# Nanobody variants against a Baetidae methylated-DNA--protein-cysteine methyltransferase

Target sequence: MKKCANKLSQIVVTSPIGNILVEFCTFGLHSVNQDPEINDRNFQPDFRRKVEILDTSSSLKSNQHALNCVHWLDTYFHNSNALTGVSEQQLFCTIEQTTDAPFYDKVYVALLKVPFGKTVSYKELATLAGSPKATRAAGSAMANNPFQLMVPCHRVLPSPSTSGKQRVGNYSSGKKVSVKEWLLVHEGHGLKNGHLV

Starting nanobody (the binder), numbered sequentially along the chain: QVQLVESGGGLVRPGGSLRLSCAASGSDFDRYFFGWYRQAPGKQRELVARIYPSGLTKYADSVKGRFTISRDNAKNAVYLQMNSLKPEDTAVYYCNARGFNPRGGDYWGQGTQVTVSS

Co-folded model of the target and the binder:
């Protein structure tokens, strides 16, 4: 990740999966994450919940990075057909997108290319990131992902079993599996007993 | 990194009031959101109140209208004003600080005891 010492701003955004905490500088986003209090025991999604800023600061409500983030989130939840042609790469400050970027950044850039409604295994993701043998490191990159949804780690699944069954797998160290399941169903997948159908 | 020290707990009769304080030391107080949590004997820790850098607040249903969270960025302090206290409010109260980036840390104080009893 690129080190950035610029002053950071924060907003809280409503969404179908609860509040989203957003942090950014004058160059772009530094983090986008669901409220850390949300877990499998209390997750209550509501598809009809609007995507809007709860922050009372008028200057932040007109900030272009805040508006671009809100627009992307609203599109993801409520107008997913319009996601084509949106470049998430222009939203980020801290992701290095050069050919000599650190491995985690290569994993995030590779994952940005996995579209809405598609999935990859951890092994496939390591290959897409340029290091086919680095499956564990790709998993570590997912655990450290600072950009929930935009860097779509919910689309990364364990390899299918020998019977061909596709498990959904963990999310946020196993604490938010129901969130991952909801996101996959939102993206058009069927779900039965922790497996895609 | 942030260090948190709670104070202001004690014994109070039902219907009384207490004000808890959380002194924060370290850098970047302004970037954190803060919460008060409580844990009664034999129960899980629960969120009581939360305050964001913008001043936005959130409360547990059981304390709405009785408790008020506030922050003072100049003093690096967070407060919980507790009014109309009930025996059910008896617990250890913890101050918590979190960054908007989950990798930025999750900090807890040592706790302060609040006992509401005749």
């Amino acid at each position: 990740m690129k080190k950035c010492a610029n002053k950071l701003s924060q907003i809280v955004v409503t969404s179908p999966i609860g509040n989203i905490l957003v942090e950014f500088c004058t160059f772009g986003l530094h983090s986008v994450n669901q409220d850390p209090e949300i877990n499998d025991r209390n997750f209550q999604p509501d598809f009809r919940r609007k995507v809007e800023i709860l922050d009372t600061s008028s200057s932040l409500k007109s900030n272009q990075h805040a508006l671009n983030c809100v627009h992307w989130l609203d599109t993801y939840f409520h107008n997913s057909n319009a996601l084509t042609g949106v470049s998430e790469q222009q939203l980020f400050c801290t992701i290095e997108q050069t050919t000599d970027a650190p491995f985690y950044d290569k994993v995030y850039v590779a994952l940005l290319k996995v579209p809405f409604g598609k999935t990859v295994s951890y092994k496939e993701l390591a290959t897409l990131a340029g290091s086919p043998k680095a499956t564990r490191a790709a998993g570590s990159a997912m655990a450290n992902n600072p950009f929930q949804l935009m860097v779509p780690c919910h689309r990364v699944l364990p390899s299918p079993s020998t019977s061909g069954k596709q498990r959904v797998g963990n999310y946020s160290s196993g604490k938010k599996v129901s969130v991952k399941e909801w996101l996959l169903v939102h993206e058009g997948h069927g779900l039965k007993n922790g497996h895609l159908v | 990194q942030v260090q948190l020290v709670e104070s202001g707990g004690g014994l109070v009769r039902p219907g009384g009031s207490l004000r808890l304080s959380c002194a924060a030391s370290g850098s970047d107080f302004d970037r954190y959101f803060f919460g008060w949590y409580r844990q009664a004997p034999g129960k899980q820790r629960e969120l009581v109140a939360r305050i964001y850098p913008s001043g936005l607040t959130k409360y547990a249903d059981s304390v709405k209208g009785r408790f008020t969270i506030s922050r003072d960025n100049a003093k690096n302090a967070v407060y919980l004003q507790m009014n109309s206290l009930k025996p059910e409010d008896t617990a250890v109260y913890y101050c918590n600080a979190r960054g908007f980036n989950p990798r930025g840390g999750d900090y807890w104080g040592q706790g302060t005891q609040v006992t509401v009893s005749s």

All structures and outcomes here are computed predictions, with no binding measurements behind them.

## 1. K58D

Binder K58, in CDR2, only grazes target D35. Bearing K58D, the binder is predicted to bind more strongly than the starting design. D58 makes no lasting target contact, so the contacts do not explain the gain. This variant becomes the best design so far.

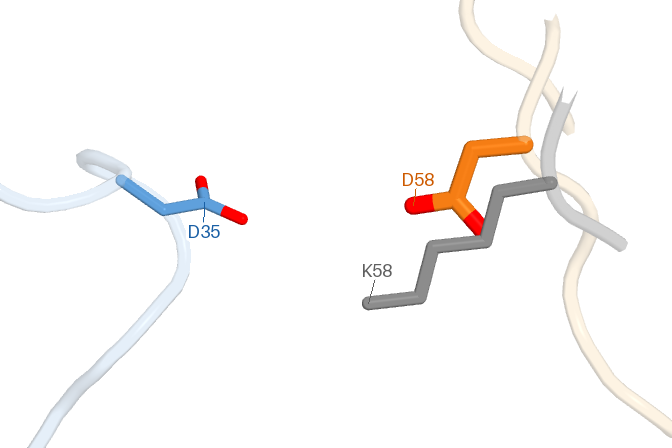
K58D near target D35, with the old side chain gray, the new one orange and target residues blue. Dashes in these pictures mark polar contacts in a single prediction; the text counts only contacts that most of the models share.

## 2. L56R

Binder L56, in CDR2, rests against target V12, L54 and D55. Under L56R, interaction is expected to be disfavoured relative to the best design so far. Arginine keeps only L54, and binder Y52 loses target L21. A charged side chain probably suits this largely hydrophobic patch poorly.

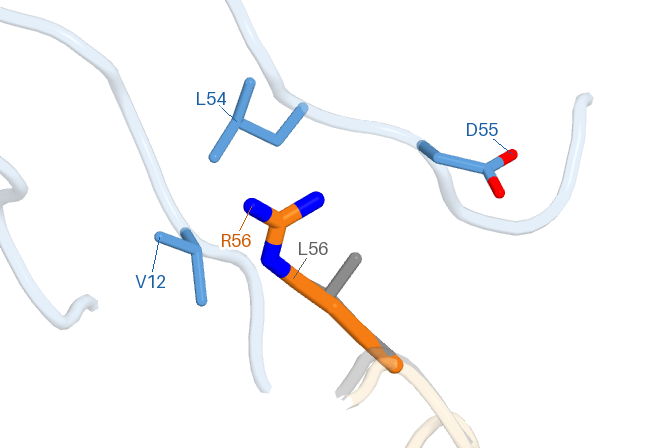
L56R with target V12, L54 and D55.

## 3. S54R+P102Y+R103H

Binder S54, in CDR2, brushes target D55. In CDR3, P102 contacts target N33, and R103 lies against N144 and P146. When the three mutations are modelled, the complex is destabilized. R54 hydrogen-bonds to target S57 and touches L60, but Y102 hardly meets N33 and H103 loses P146. The thinner CDR3 contacts may outweigh the additions.

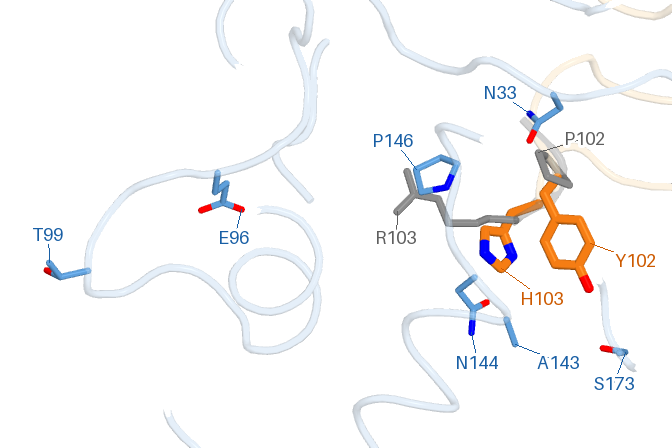
R103H and P102Y with target residues including N33, N144 and P146.

## 4. S54Y

Here binder S54, with its light touch on target D55, changes alone. Binding-wise, S54Y is predicted to be impaired. The tyrosine contacts target I11, V12, D55 and T56 and hydrogen-bonds to the V12 backbone. These added contacts do not explain the loss, though the bulky ring may be awkward to accommodate.

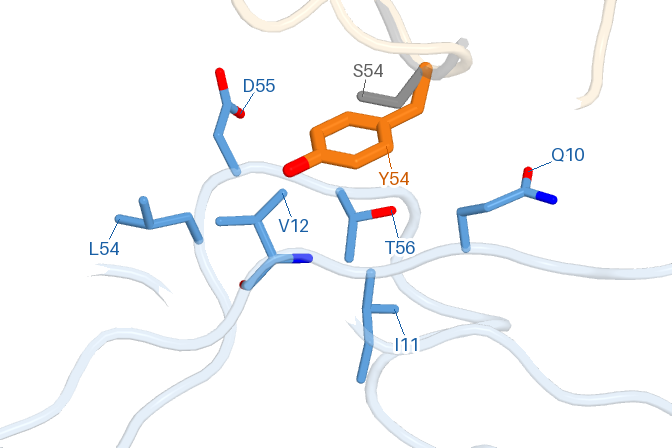
S54Y with target residues including I11, V12, D55 and T56.

## 5. S54T+R98Q+R103K

Binder S54 skims target D55, and R103 contacts N144 and P146. R98, in CDR3, touches target P36 and forms a salt bridge with E37. The prediction for this combination is that binding is down. T54 sits against D55, Q98 keeps only P36, and K103 trades P146 for A143. No single change can be blamed.

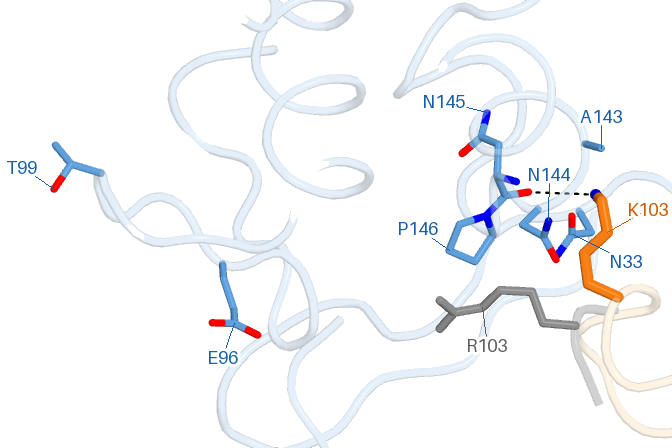
R103K with target residues including A143, N144 and P146.

## 6. N101L

Binder N101, in CDR3, sits against target S31. Once N101L is made, the binder is expected to grip far more loosely than the best design so far. Leucine leaves S31 and touches target P146. The spot beside the serine hydroxyl probably prefers a compact polar group.

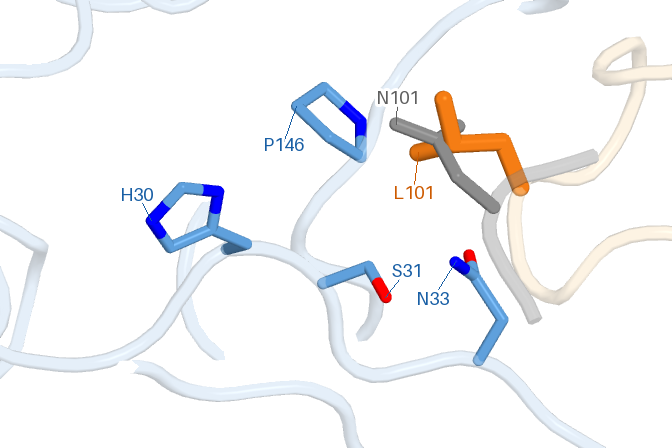
N101L with target H30, S31, N33 and P146.

## 7. F33L+R50K+F100Y

Binder F33, in CDR1, covers target L21 and P36, while R50, in CDR2, pairs with D35. F100, in CDR3, spans target Q10, L21, V22 and E23, with a backbone hydrogen bond to N33. Bearing these mutations, the binder is predicted to bind less strongly. K50 and Y100 preserve their contacts, but L33 loses L21. Reduced hydrophobic cover is a plausible, unisolated cause.

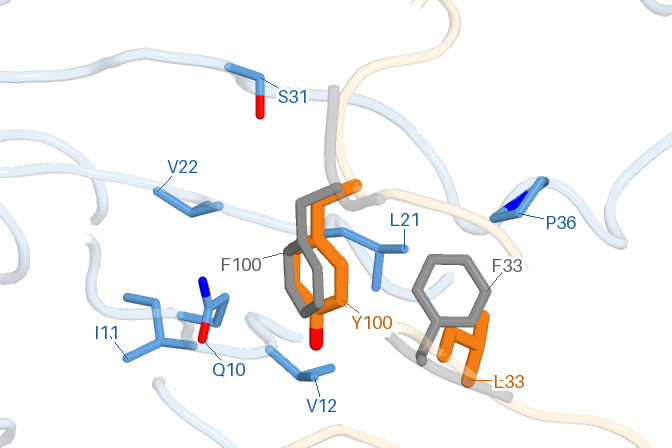
F100Y and F33L with target residues including Q10, L21, V22 and P36.

## 8. R50K+L56P+R103K

Binder R50 pairs with target D35, L56 contacts V12, L54 and D55, and R103 contacts N144 and P146. Under this variant, interaction is expected to be disfavoured. K50 keeps the salt bridge, but P56 retains only L54 and K103 only N144. Binder R31 and P53 also lose target L8 and Q10, respectively. The cost probably reflects poorer packing in several places.

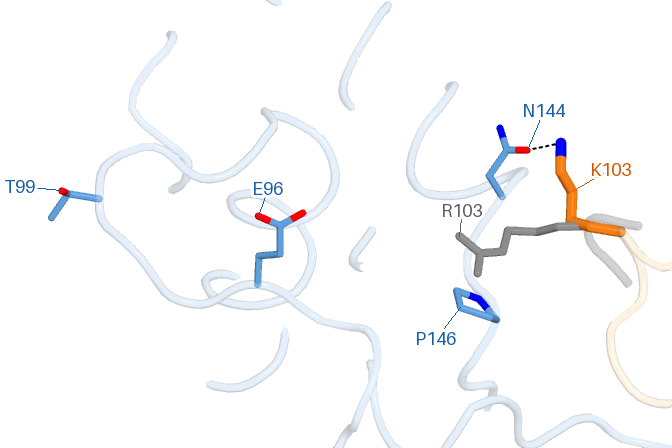
R103K with target E96, T99, N144 and P146.

## 9. G99N

Binder G99, in CDR3, has no consistent target contact. When G99N is modelled, the complex is stabilized. N99 makes no regular contact either, but neighbouring F100 gains target V12 while losing its backbone bond to N33. Replacing flexible glycine may reposition the loop. G99N joins K58D in the best design so far.

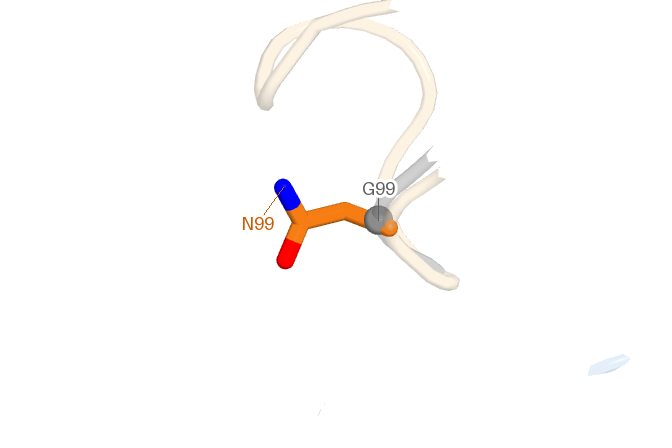
G99N, with no target residue close enough to be drawn.

## 10. R98V

Binder R98 touches target P36 and pairs with E37. Binding-wise, R98V is predicted to be severely impaired. Valine holds neither contact. Binder F100 also loses target V12, and binder S54 loses a hydrogen bond to target D55. These wider losses suggest that the β-branched side chain disturbs how the loops sit.

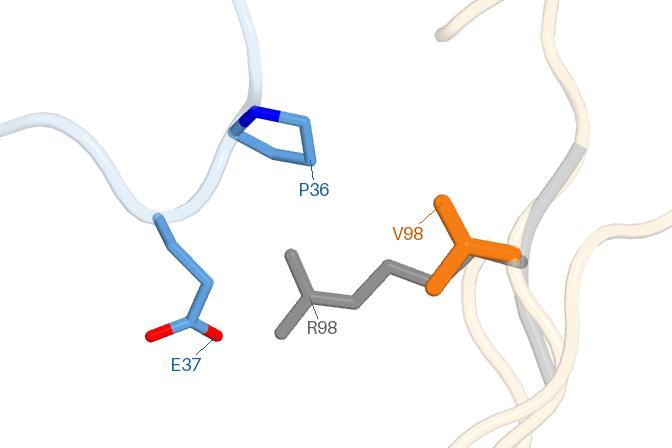
R98V with target P36 and E37.

## 11. S54W

In the best design so far, binder S54 touches and hydrogen-bonds to target D55. The computed call for S54W is that binding is down. Tryptophan reaches target Q10, I11, V12, T56 and the D55 backbone, but binder P53 loses Q10 and L56 loses V12. The large ring appears to crowd out its neighbours.

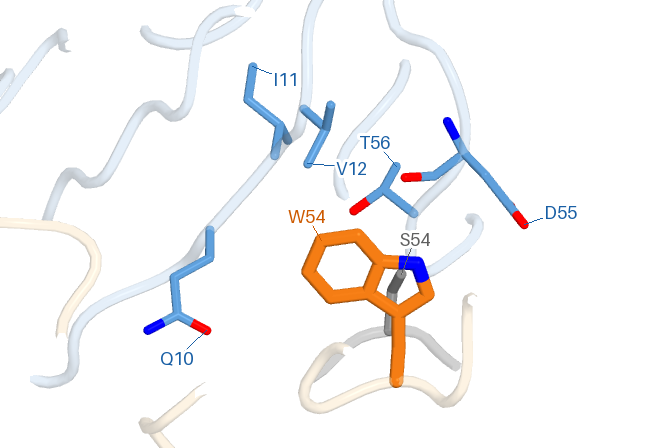
S54W with target Q10, I11, V12, D55 and T56.

## 12. R31H+R50K+P53S

Binder R31, in CDR1, contacts target L8 and forms a salt bridge with E23. R50 pairs with target D35, and P53, in CDR2, rests on Q10. With all three replaced, the binder is expected to grip far more loosely. K50 keeps D35 and S53 hydrogen-bonds to Q10, while H31 has only a backbone bond to Q10. Losing the E23 charge pair and the rigid proline may both contribute.

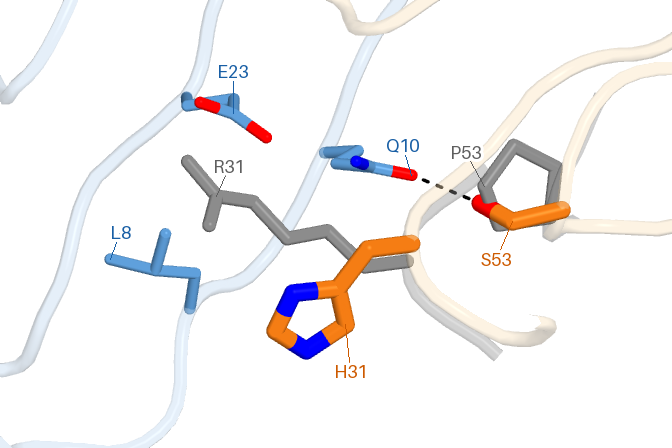
R31H and P53S with target L8, Q10 and E23.

## 13. R50H+L56F+F100G

Binder R50 pairs with target D35, L56 contacts V12 and L54, and F100 spans Q10, V12, L21, V22 and E23. Bearing these mutations, the binder is predicted to bind much less strongly. The pose shifts: H50 leaves D35 for target E37, F56 adds D55, and G100 merely grazes N33. Removing the ring that covers so much target surface is a likely contributor, though it is not tested alone.

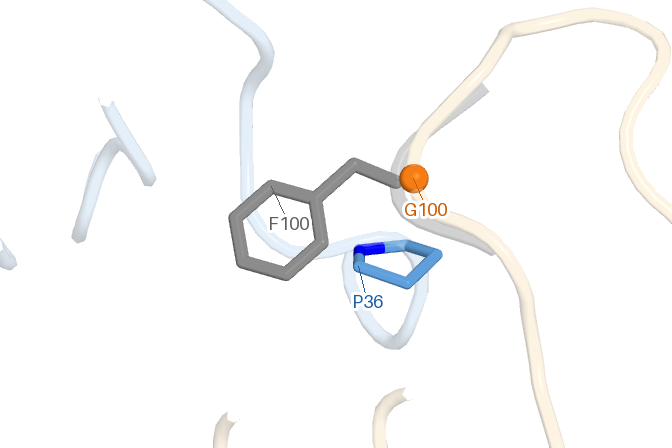
F100G near target P36, with the old binder laid onto the new pose.

## 14. S54Y+R98I+N101Q

Binder S54 hydrogen-bonds to target D55, R98 contacts P36 and E37, and N101 meets S31. Under this variant, interaction is expected to be strongly disfavoured. The binder's placement is too uncertain to read contacts from. Y54 already fares poorly alone, and isoleucine is β-branched like valine, so several penalties may combine.

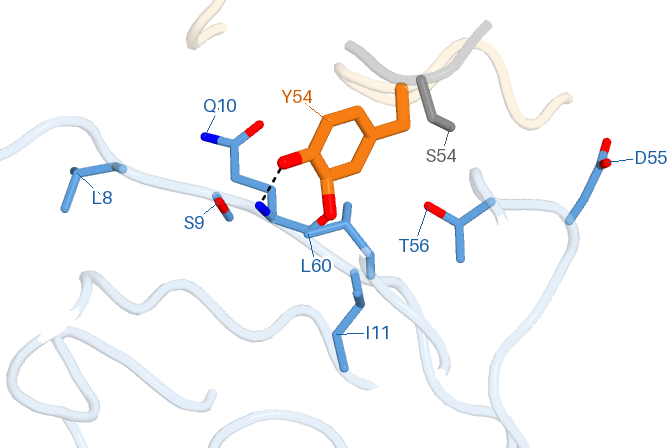
S54Y with target residues including Q10, I11, D55 and T56.

## 15. F33V+R50H+P53G

Binder F33 covers target L21 and P36, R50 pairs with D35, and P53 rests on Q10. When these mutations are modelled, the complex is greatly destabilized. V33 scarcely reaches L21, H50 swaps the salt bridge for contact with target E37, and G53 meets Q10 through a backbone hydrogen bond. Lost hydrophobic packing and lost charge pairing probably share the cost.

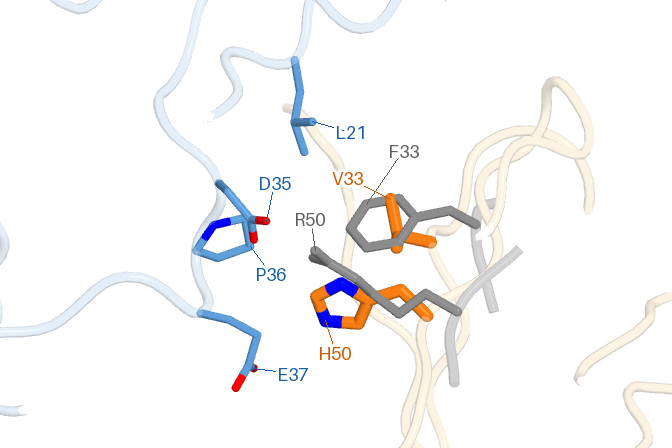
R50H and F33V with target L21, D35, P36 and E37.

## 16. R98A

Binder R98 contacts target P36 and forms the E37 salt bridge. Binding-wise, R98A is predicted to be essentially unchanged, and it is not carried forward. Alanine loses both contacts, just as valine does. The salt bridge therefore looks dispensable, and valine's penalty more likely comes from its shape.

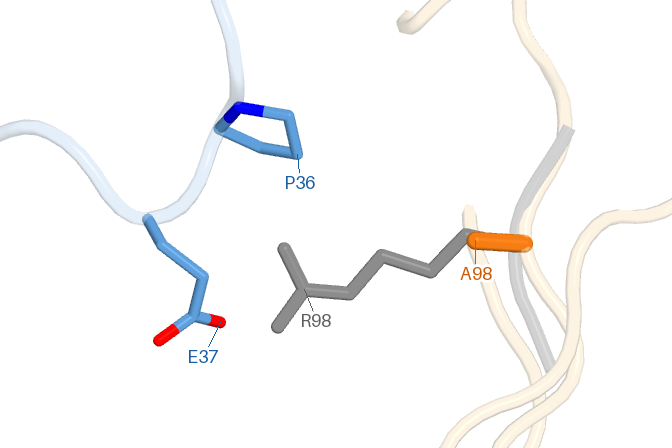
R98A with target P36 and E37.

## 17. R98K+N99L+N101D

Binder R98 contacts target P36 and E37, N99 has no regular partner, and N101 sits against S31. The prediction for this combination is that binding is up. K98 only brushes P36 and E37, L99 has no stable contact, and D101 keeps S31. Binder R31 gains packing against target E23, and R103 regains P146. CDR3 may be better seated, but no one mutation can take the credit. All three enter the best design so far.

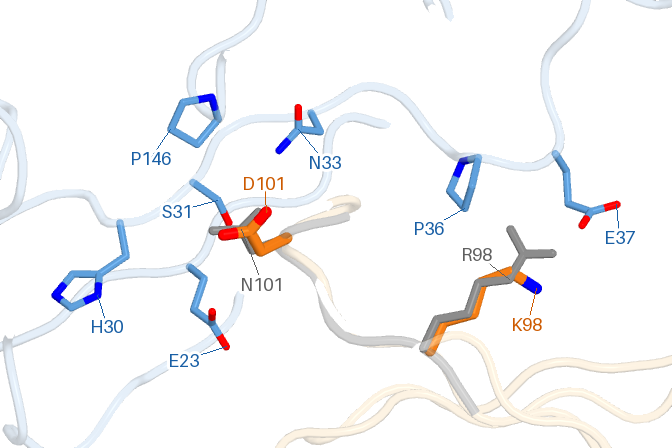
N101D and R98K with target residues including S31, P36 and E37.

## 18. P102L

Binder P102 lies against target N33. Once P102L is made, the binder is expected to grip about as tightly as the best design so far. Leucine keeps N33 and adds target P36, and binder F100 and R103 gain hydrogen bonds, but R31 loses its packing against target E23. These changes may cancel out, and P102 is retained.

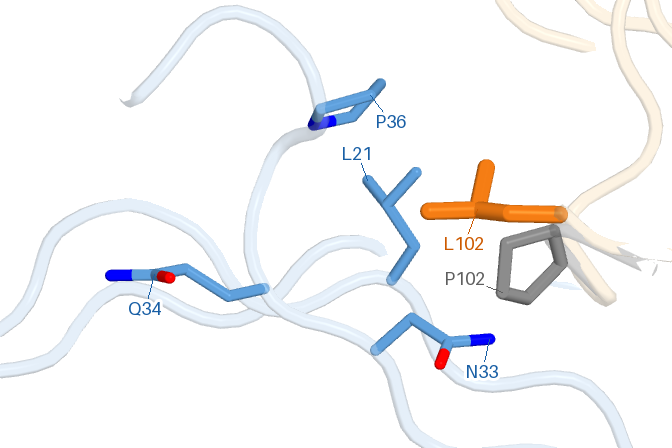
P102L with target L21, N33, Q34 and P36.

## The best design and what the target favours

The best design overall is variant 17, which is K58D+R98K+G99L+N101D relative to the start. It is predicted to bind far better than the starting nanobody, with a confidently modelled interface.

Final sequence: QVQLVESGGGLVRPGGSLRLSCAASGSDFDRYFFGWYRQAPGKQRELVARIYPSGLTDYADSVKGRFTISRDNAKNAVYLQMNSLKPEDTAVYYCNAKLFDPRGGDYWGQGTQVTVSS

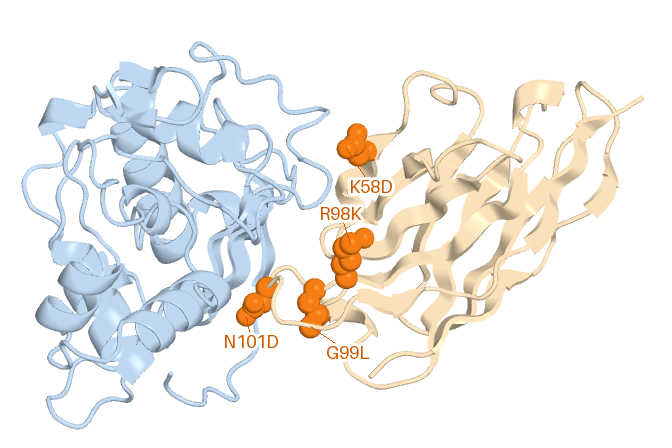
The final complex, with the target pale blue, the binder pale orange and side chains that differ from the start as orange spheres.

The predictions favour hydrophobic cover over target V12, L21 and their neighbours, supplied by binder F33, Y52, L56 and F100. Around it, binder R31 and R50 offer positive charges to target E23 and D35, P53 rests on Q10, R103 reaches N144 and P146, and framework Y37 hydrogen-bonds to E37. Support for these side chains comes mostly from combined mutations, and Y37 and Y52 are never varied.

Small polar residues are favoured at two binder positions: serine at 54, beside target D55, and aspartate or asparagine at 101, beside target S31. Positions with little direct contact also matter, with aspartate preferred at 58 and glycine best replaced at 99. Position 98 tolerates alanine and 102 tolerates leucine.

The predictions argue against bulky rings at binder position 54, arginine at 56, β-branching at 98 and leucine at 101, and more tentatively against shrinking F33 or F100. Extra contacts alone do not reliably improve predicted binding to this target.